Designing a nanobody against GrdX

The target was the GrdX protein from a Bacillota bacterium.

Target sequence: MFQVLTNNPKAYNWWLKRENKQVQVVWQEGGFDSVLTAARDLVHLGYRVINHPLSSSIKPNQTPYKTLILAQGTGLDYQSLSVIEAAIAASKKLGVFPGSTQSILEDLQFMDLEMCREIQLQ

Starting nanobody, numbered sequentially rather than by an antibody scheme: QVQLQESGGGLVEAGGSLRLSCLGSGLTDDFKSMGWFRQAPGKEREFVASINLSGDRTNYADSVKGRFTISRDNAKNTVYLQMSSLKPEDTAVYYCAGITSSFRLVWGQGTQVTVSS

This is the structural model for those sequences.
């Protein structure tokens, strides 16, 4: 059983339309940092982060969108906690996304979707 | 509808003790994982403690380890936070959280704890 936690409308709609019974799609209101802090709460309650919260090609302050995939675990996964705390720290250090045109925002939504839909859930 | 309701908050002197309760309702299944978070004025919400379904695995934030104890009574659908050796820094709204069998995260409304010096 997996949760897709996202503030990206393209990712939200795409995962919903797949109707995968192993996946719960959850909308997270807010920006990039809001998705990270919500994921940290889930990690403390026993979830594992499946995809890395930081991209090598897009920095936290270069996009407002993030999609995280989490799997249910049985206890605190220290590796997941370590990577999510590092991502939160990096986001705070780099600052908030300064905004952009609607065309660029839609490109960023598409890029985030492309990165998450390649993840194989087994 | 699944709900969590905290109780037991209040004003207490530094060094004192308080027991918070969180009652689950609206679901016949047990919550899988449950926990306590808190938010002090002007700060982000932070993790305090968590407990798994069977109650044999618990986790604590470093700032409360040794002073707070989380426990649960599945027969009563209740999770507890026993707080002792309270400090003014523990002043916050305390939130109960739980994960349902359908993997949904549910939050309570919060209960205020104020520790005076």
């Amino acid at each position: 059983m997996f949760q897709v936690l996202t503030n990206n409308p393209k990712a939200y709609n795409w995962w919903l339309k797949r109707e995968n019974k192993q996946v719960q799609v959850v909308w997270q209101e807010g920006g990039f940092d809001s998705v990270l802090t919500a994921a940290r709460d889930l990690v403390h309650l026993g979830y594992r982060v499946i995809n890395h919260p930081l991209s090598s090609s897009i920095k936290p302050n270069q996009t407002p969108y993030k999609t995280l995939i989490l799997a249910q675990g049985t206890g605190l996964d220290y590796q997941s906690l370590s990577v999510i705390e590092a991502a939160i720290a990096a986001s705070k250090k780099l600052g908030v996304f300064p905004g952009s045109t609607q065309s660029i925002l839609e490109d960023l939504q598409f890029m985030d979707l492309e990165m998450c839909r390649e993840i194989q859930l087994q | 509808q699944v709900q969590l309701q905290e109780s037991g908050g209040g004003l207490v002197e530094a060094g004192g003790s308080l027991r918070l309760s969180c009652l689950g309702s609206g679901l016949t299944d047990d919550f899988k994982s449950m926990g306590w978070f808190r938010q002090a004025p002007g700060k982000e919400r932070e993790f305090v403690a968590s407990i798994n379904l069977s109650g044999d695995r618990t986790n604590y934030a470093d700032s409360v380890k040794g002073r707070f104890t989380i426990s649960r009574d599945n027969a009563k659908n209740t999770v507890y936070l026993q707080m002792s050796s309270l400090k003014p820094e523990d002043t916050a709204v305390y939130y109960c959280a739980g994960i349902t069998s359908s993997f949904r995260l549910v939050w309570g409304q919060g209960t205020q704890v104020t520790v005076s010096s």

The structures and binding effects described here may be plausible, but all were computed and none was measured.

The first design made the changes Ser33→Trp/Ser102→Tyr. In CDR1, Ser33 lay against target Leu45 and hydrogen-bonded to its backbone, while Ser102 in CDR3 grazed target Gln24. The pair was predicted to impair binding severely. No reliable bound arrangement emerged, so crowding by one or both rings could only be inferred.

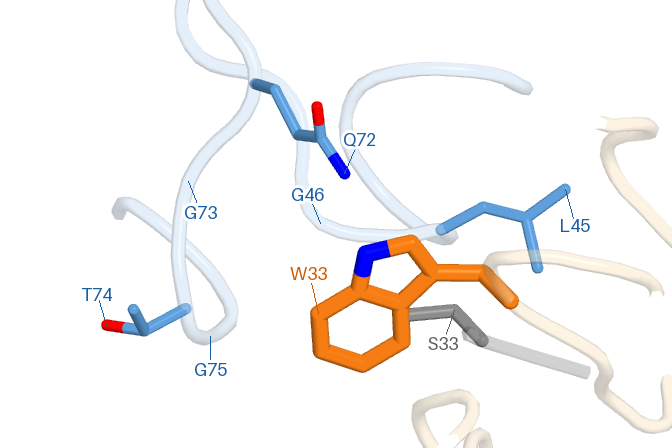
Ser33→Trp near target Leu45, Gly46 and Thr74, with the old side chain gray, the new one orange and target residues blue. Each close-up shows one of several predicted models, with close polar atoms joined by dashes; the text goes by what most predictions agree on, which may be fewer bonds.

The starting nanobody, still the current lead, next received Lys32→Asn/Asn52→Lys. Lys32 brushed target Gln72, and Asn52 in CDR2 had no steady partner. Predicted binding diminished. Lys52 hydrogen-bonded to the backbone of target Thr74, but binder Ser33 stopped packing against target Leu45, a loss that may have outweighed the gain.

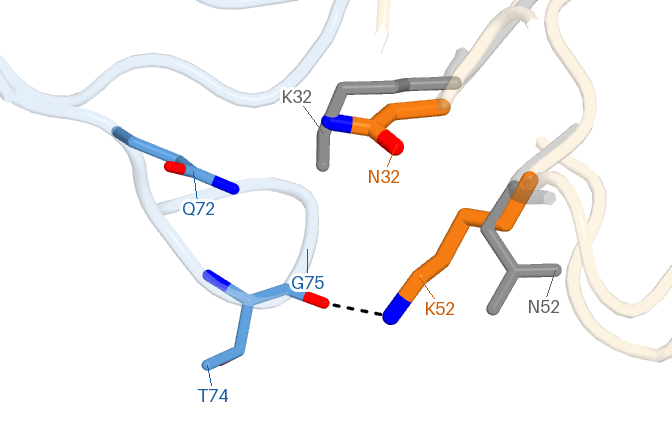
Lys32→Asn/Asn52→Lys with target Gln72, Thr74 and Gly75.

Leu105→Met altered a CDR3 residue that rested on target Leu42. It was predicted to leave binding about the same and was not kept. Methionine reached target Asp41, Leu42 and Leu45, but binder Ser33 again lost its packing on Leu45, possibly cancelling the benefit.

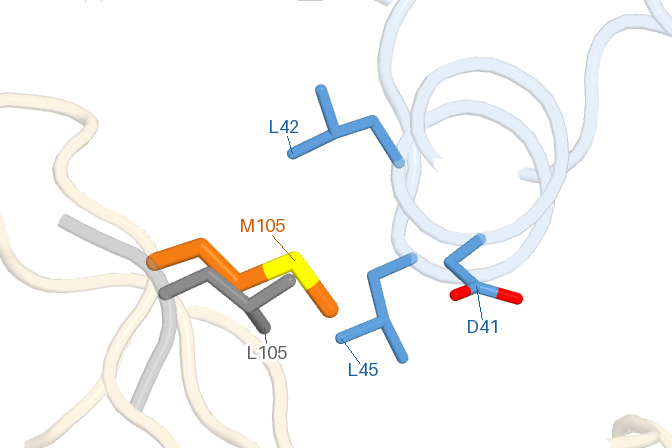
Leu105→Met with target Asp41, Leu42 and Leu45.

Ser33→Asn replaced the serine that packed against target Leu45 and bonded to its backbone. This was predicted to improve binding, and the design became the current lead. Asparagine kept both interactions, while binder Ser50 lost a hydrogen bond to the backbone of target His44. The contacts did not explain the gain.

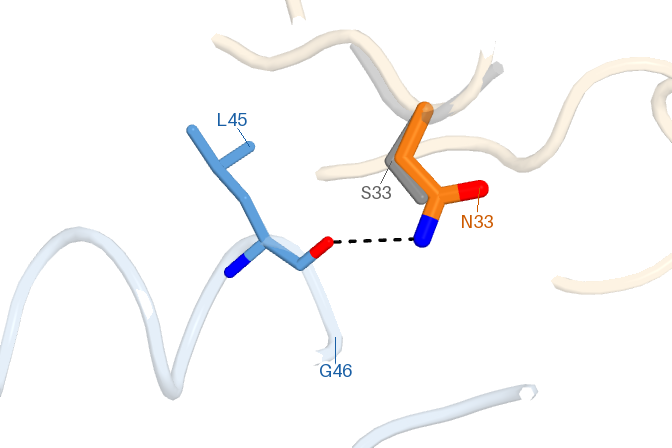
Ser33→Asn beside target Leu45 and Gly46.

With Asn33 in place, Gly35→Ser added a small side chain where CDR1 just met target Leu45. Predicted binding diminished sharply. The complex could not be modelled with confidence, perhaps because there was no room beyond glycine's hydrogen.

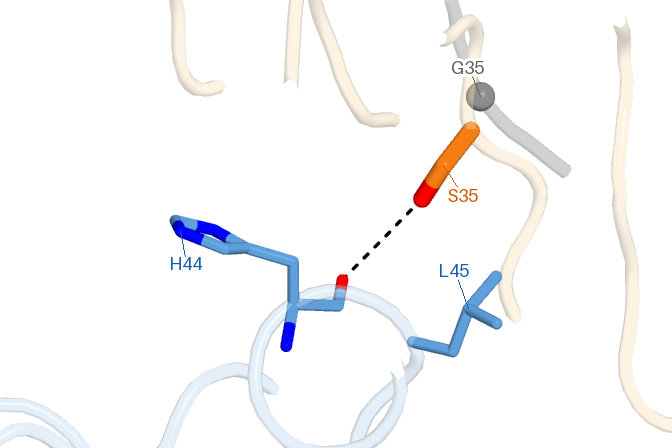
Gly35→Ser near target His44 and Leu45.

Gly35→Asp put a carboxylate at the same point of light contact with target Leu45. It was predicted to impair binding greatly, again without a dependable bound structure. Repulsion from target Asp41 may have contributed, but lack of space would account for both serine and aspartate.

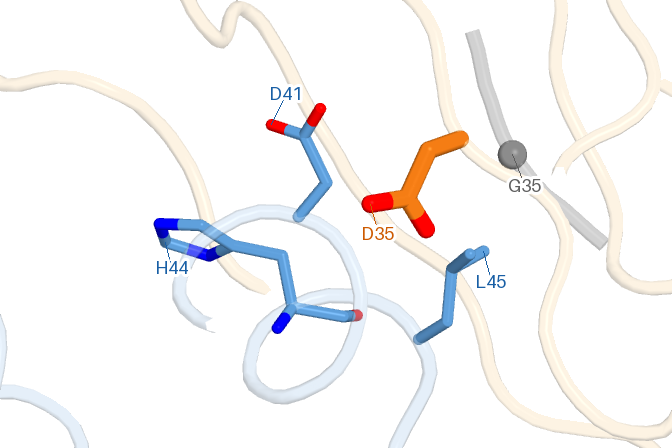
Gly35→Asp near target Asp41, His44 and Leu45.

Met34→Tyr changed the neighbouring binder residue, which scarcely reached target Leu45. The design was predicted to diminish binding. Tyrosine's contact was equally faint and offered no explanation. This position usually faces the nanobody's core, so the ring may have disturbed the support for CDR1.

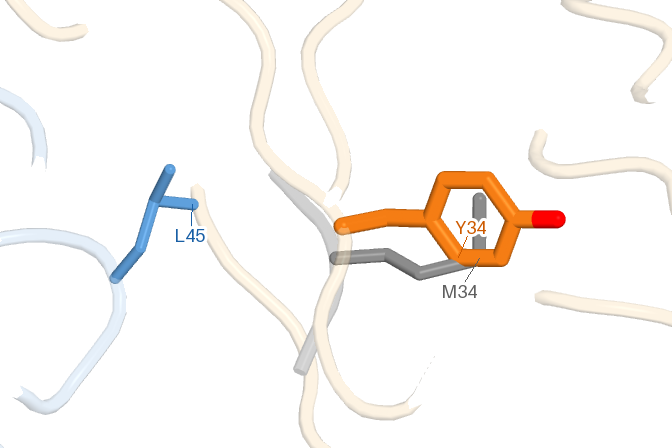
Met34→Tyr with target Leu45.

In CDR3, Phe103→His replaced a residue that packed against target Met1 and Gln72 and used its backbone to hydrogen-bond with target Gln3 and Tyr47. Predicted binding was essentially unchanged, and the current lead stood. Histidine retained the Met1 packing and the Tyr47 bond, which apparently sufficed.

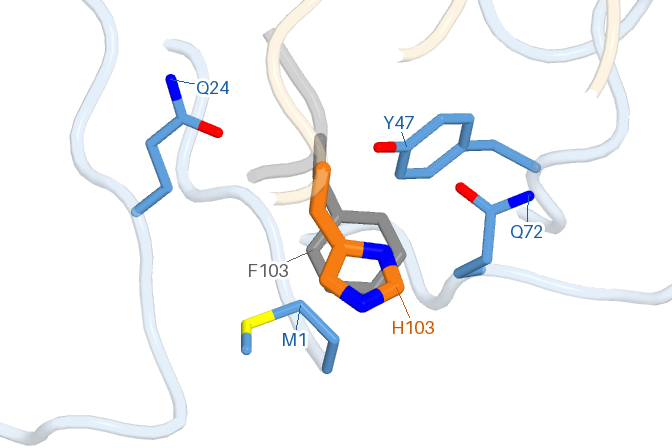
Phe103→His among target Met1, Gln24, Tyr47 and Gln72.

Phe103→Ile exchanged that same ring, lying on target Met1 and Gln72, for a branched aliphatic group. This was predicted to impair binding. Isoleucine only skimmed target Gln24, having lost both the packing and the backbone bonds. Hydrophobicity alone seemed unable to keep the loop seated.

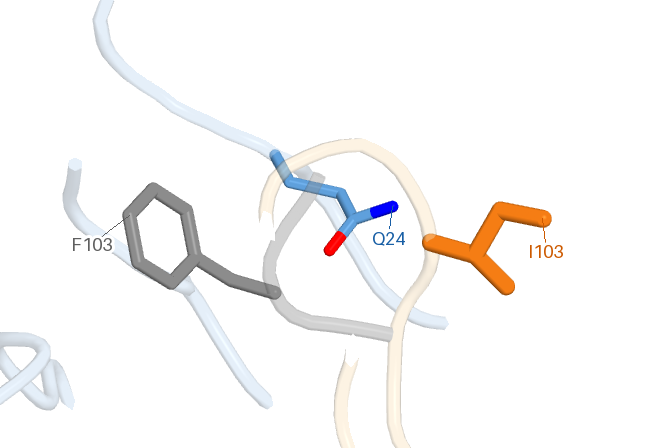
Phe103→Ile near target Gln24, with the old binder overlaid on the new pose.

Leu105→Met, at the leucine touching target Leu42, was then tried alongside Asn33. Here it was predicted to boost binding, and it joined the current lead. Methionine again spanned target Asp41, Leu42 and Leu45, but binder residue 33 now kept its packing. That difference may explain why a previously neutral change helped.

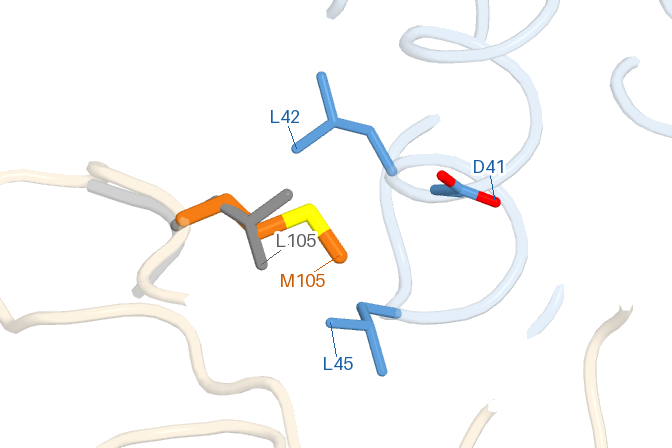
Leu105→Met beside target Asp41, Leu42 and Leu45.

Ser50→His/Ser102→Leu followed. In the current lead, Ser50 lightly touched target His44 and Leu45, and the backbone of Ser102 hydrogen-bonded to target Gln24. Together the changes were predicted to diminish binding greatly. His50 packed against target Leu45, but Leu102 lost the Gln24 bond. Either that loss or crowding at position 50 could have been responsible.

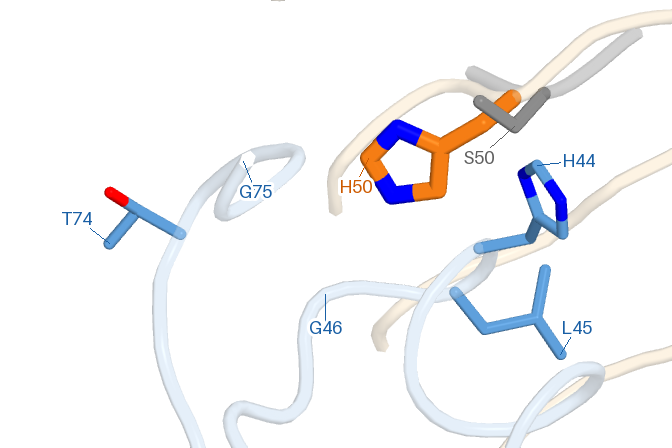
Ser50→His near target His44, Leu45 and Thr74.

Ser50→Asp/Arg104→Leu altered two marginal contacts, the serine's with target His44 and Leu45 and the arginine's with target Gln24. Predicted binding was badly impaired. Asp50 remained peripheral and Leu104 settled against Gln24, so the contacts gave no clear cause. Partly burying an acid or removing a positive charge may have been costly.

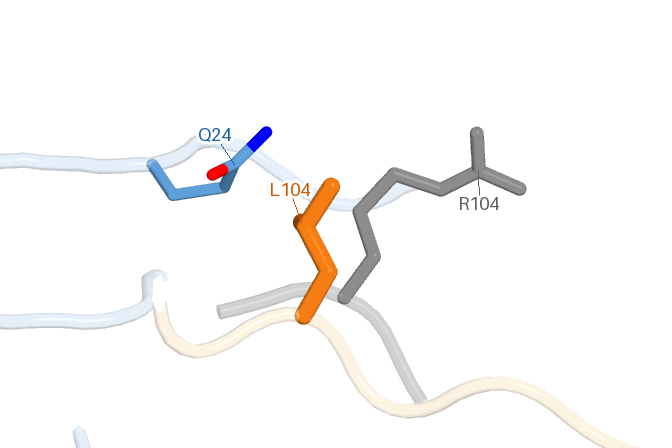
Arg104→Leu with target Gln24.

Leu53→Gln/Ile99→Val paired a CDR2 residue lacking any stable target contact with a CDR3 residue lying on target Leu45 and Tyr47. The design was predicted to improve binding, and both changes entered the current lead. Gln53 found no steady partner, and Val99 kept isoleucine's. Elsewhere, binder Asn33 gained a hydrogen bond to the backbone of target Thr74, while binder Phe103 added packing against target Tyr47 and Ala71 and lost its bond to Gln3. The smaller valine may have let the loops settle closer, although neither change was tested alone.

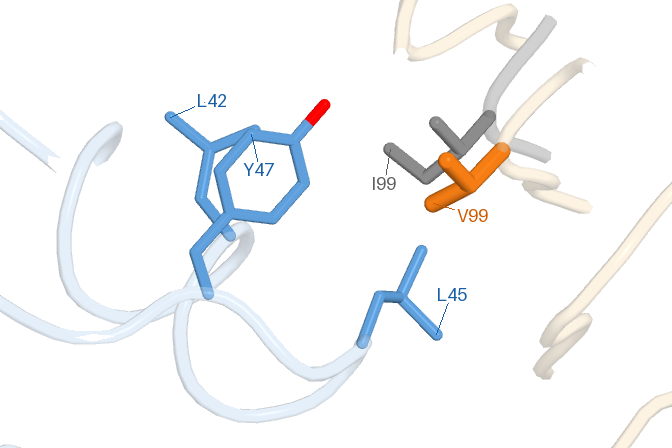
Ile99→Val among target Leu42, Leu45 and Tyr47.

Phe103→Thr removed a ring that now contacted target Met1, Tyr47, Ala71 and Gln72. Predicted binding held roughly steady, and phenylalanine stayed. Threonine packed against all of these but Ala71, made backbone bonds to target Gln3 and Tyr47, and hydrogen-bonded to target Gln24. The backbone of binder Thr100 also bonded to target Gln72. Polar contacts seemingly made up for the missing ring.

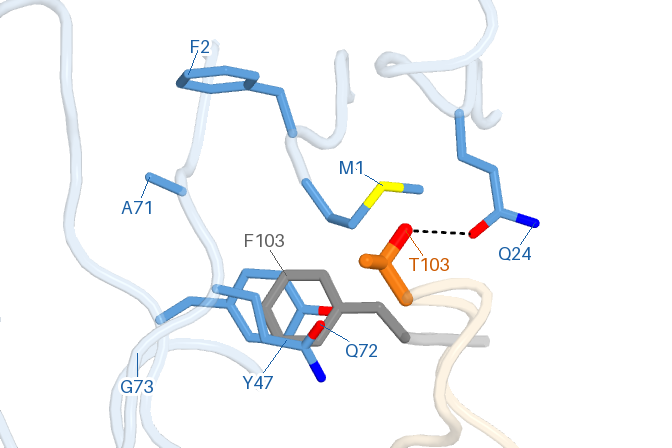
Phe103→Thr among target Met1, Gln24, Tyr47 and Gln72.

Asn33→Ser restored the original residue where asparagine packed against target Leu45 and bonded to the backbones of Leu45 and Thr74. The reversion was predicted to diminish binding strongly. Serine held on to Leu45 but not Thr74, probably being too short to bridge them. Binder Arg104 also lost the packing it had by then acquired on target Gln24.

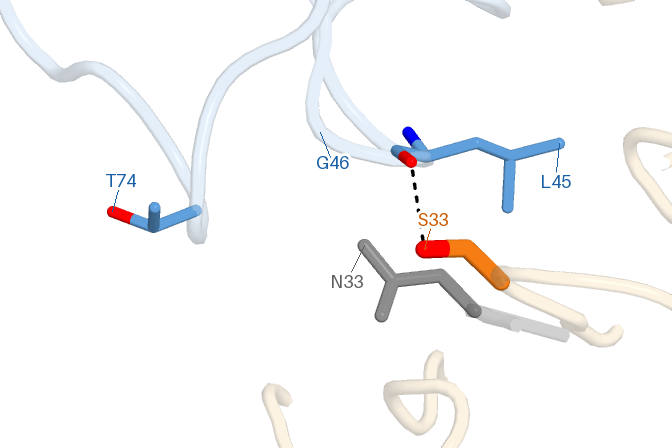
Asn33→Ser with target Leu45, Gly46 and Thr74.

Asn33→Ser/Met105→Leu reverted both that bridging asparagine and the methionine lying across target Asp41, Leu42 and Leu45. This was predicted to impair binding severely. Ser33 lacked the Thr74 bond, and Leu105 missed Asp41. Because the serine change alone had caused a large drop, leucine's share was unclear.

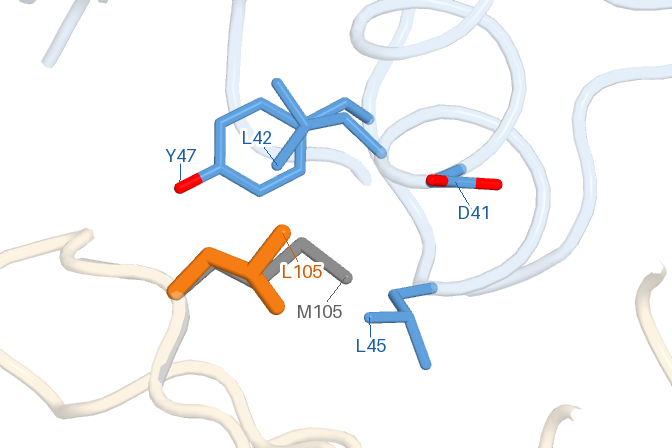
Met105→Leu with target Asp41, Leu42, Leu45 and Tyr47.

Gly98→Leu added bulk at a CDR3 position in glancing contact with target Leu45. Predicted binding diminished steeply. Leucine gained no real packing. Although binder Phe103 picked up contacts with target Gln3 and Gln24, binder Asn33 lost its bond to target Thr74, and binder Phe37 and Arg104 stopped packing against target His44 and Gln24, respectively. The side chain probably shifted the surrounding interface.

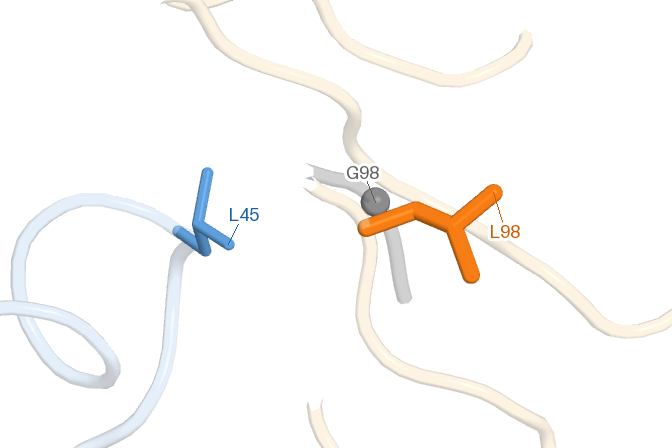
Gly98→Leu near target Leu45.

Asn33→Asp swapped the amide linking the backbones of target Leu45 and Thr74 for a similarly shaped acid. The change was predicted to impair binding greatly. Aspartate still lay against Leu45 but made neither hydrogen bond. The likely reason was that backbone carbonyls need a donor, which an amide supplies and a carboxylate cannot.

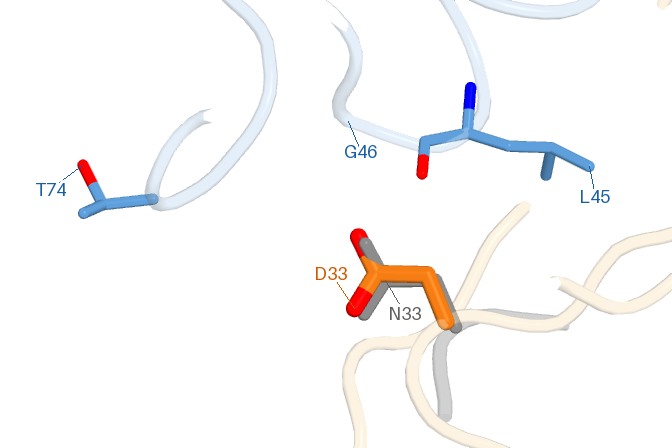
Asn33→Asp with target Leu45, Gly46 and Thr74.

The best design overall carried Ser33→Asn/Leu53→Gln/Ile99→Val/Leu105→Met. Together these changes were predicted to boost binding greatly over the start, with moderate confidence in the modelled interface.

Final sequence: QVQLQESGGGLVEAGGSLRLSCLGSGLTDDFKNMGWFRQAPGKEREFVASINQSGDRTNYADSVKGRFTISRDNAKNTVYLQMSSLKPEDTAVYYCAGVTSSFRMVWGQGTQVTVSS

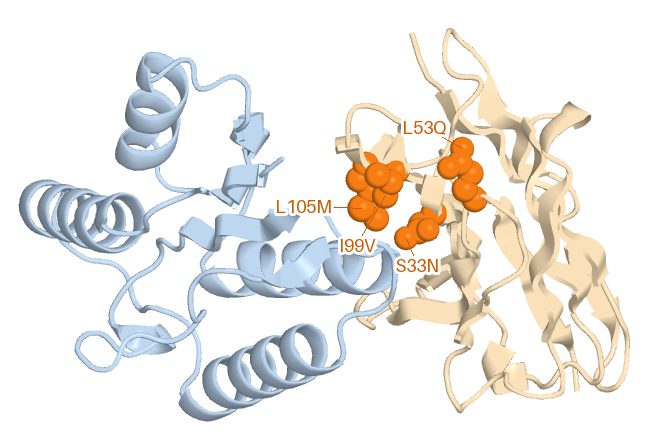
The final complex, with the target pale blue, the binder pale orange and side chains that differ from the start as orange spheres.

The predictions favored a binder that surrounded target Leu45 with well-fitting side chains and donated hydrogen bonds to the nearby backbone. Asparagine served best at binder position 33, and flexible methionine at 105 helped once it was present. Valine suited position 99, at least in company with Gln53. At 103, phenylalanine, histidine and threonine all served, each keeping the packing on target Met1 and the backbone bond to Tyr47 that isoleucine lost.

The framework, which was never varied, supplied the rest of the modelled interface. Its aromatic Phe37, Phe47 and Trp107 together covered target Asp41, His44 and Leu45. Binder Glu44 formed salt bridges with target Arg40 and Lys92, as did binder Arg45 with target Asp41.

The predictions also favored keeping glycine at binder positions 35 and 98 and methionine at 34, and avoiding an acid at 33. They suggested caution with bulk at 33 and 102 and with changes at 32, 50, 52 and 104, though that evidence came only from paired changes.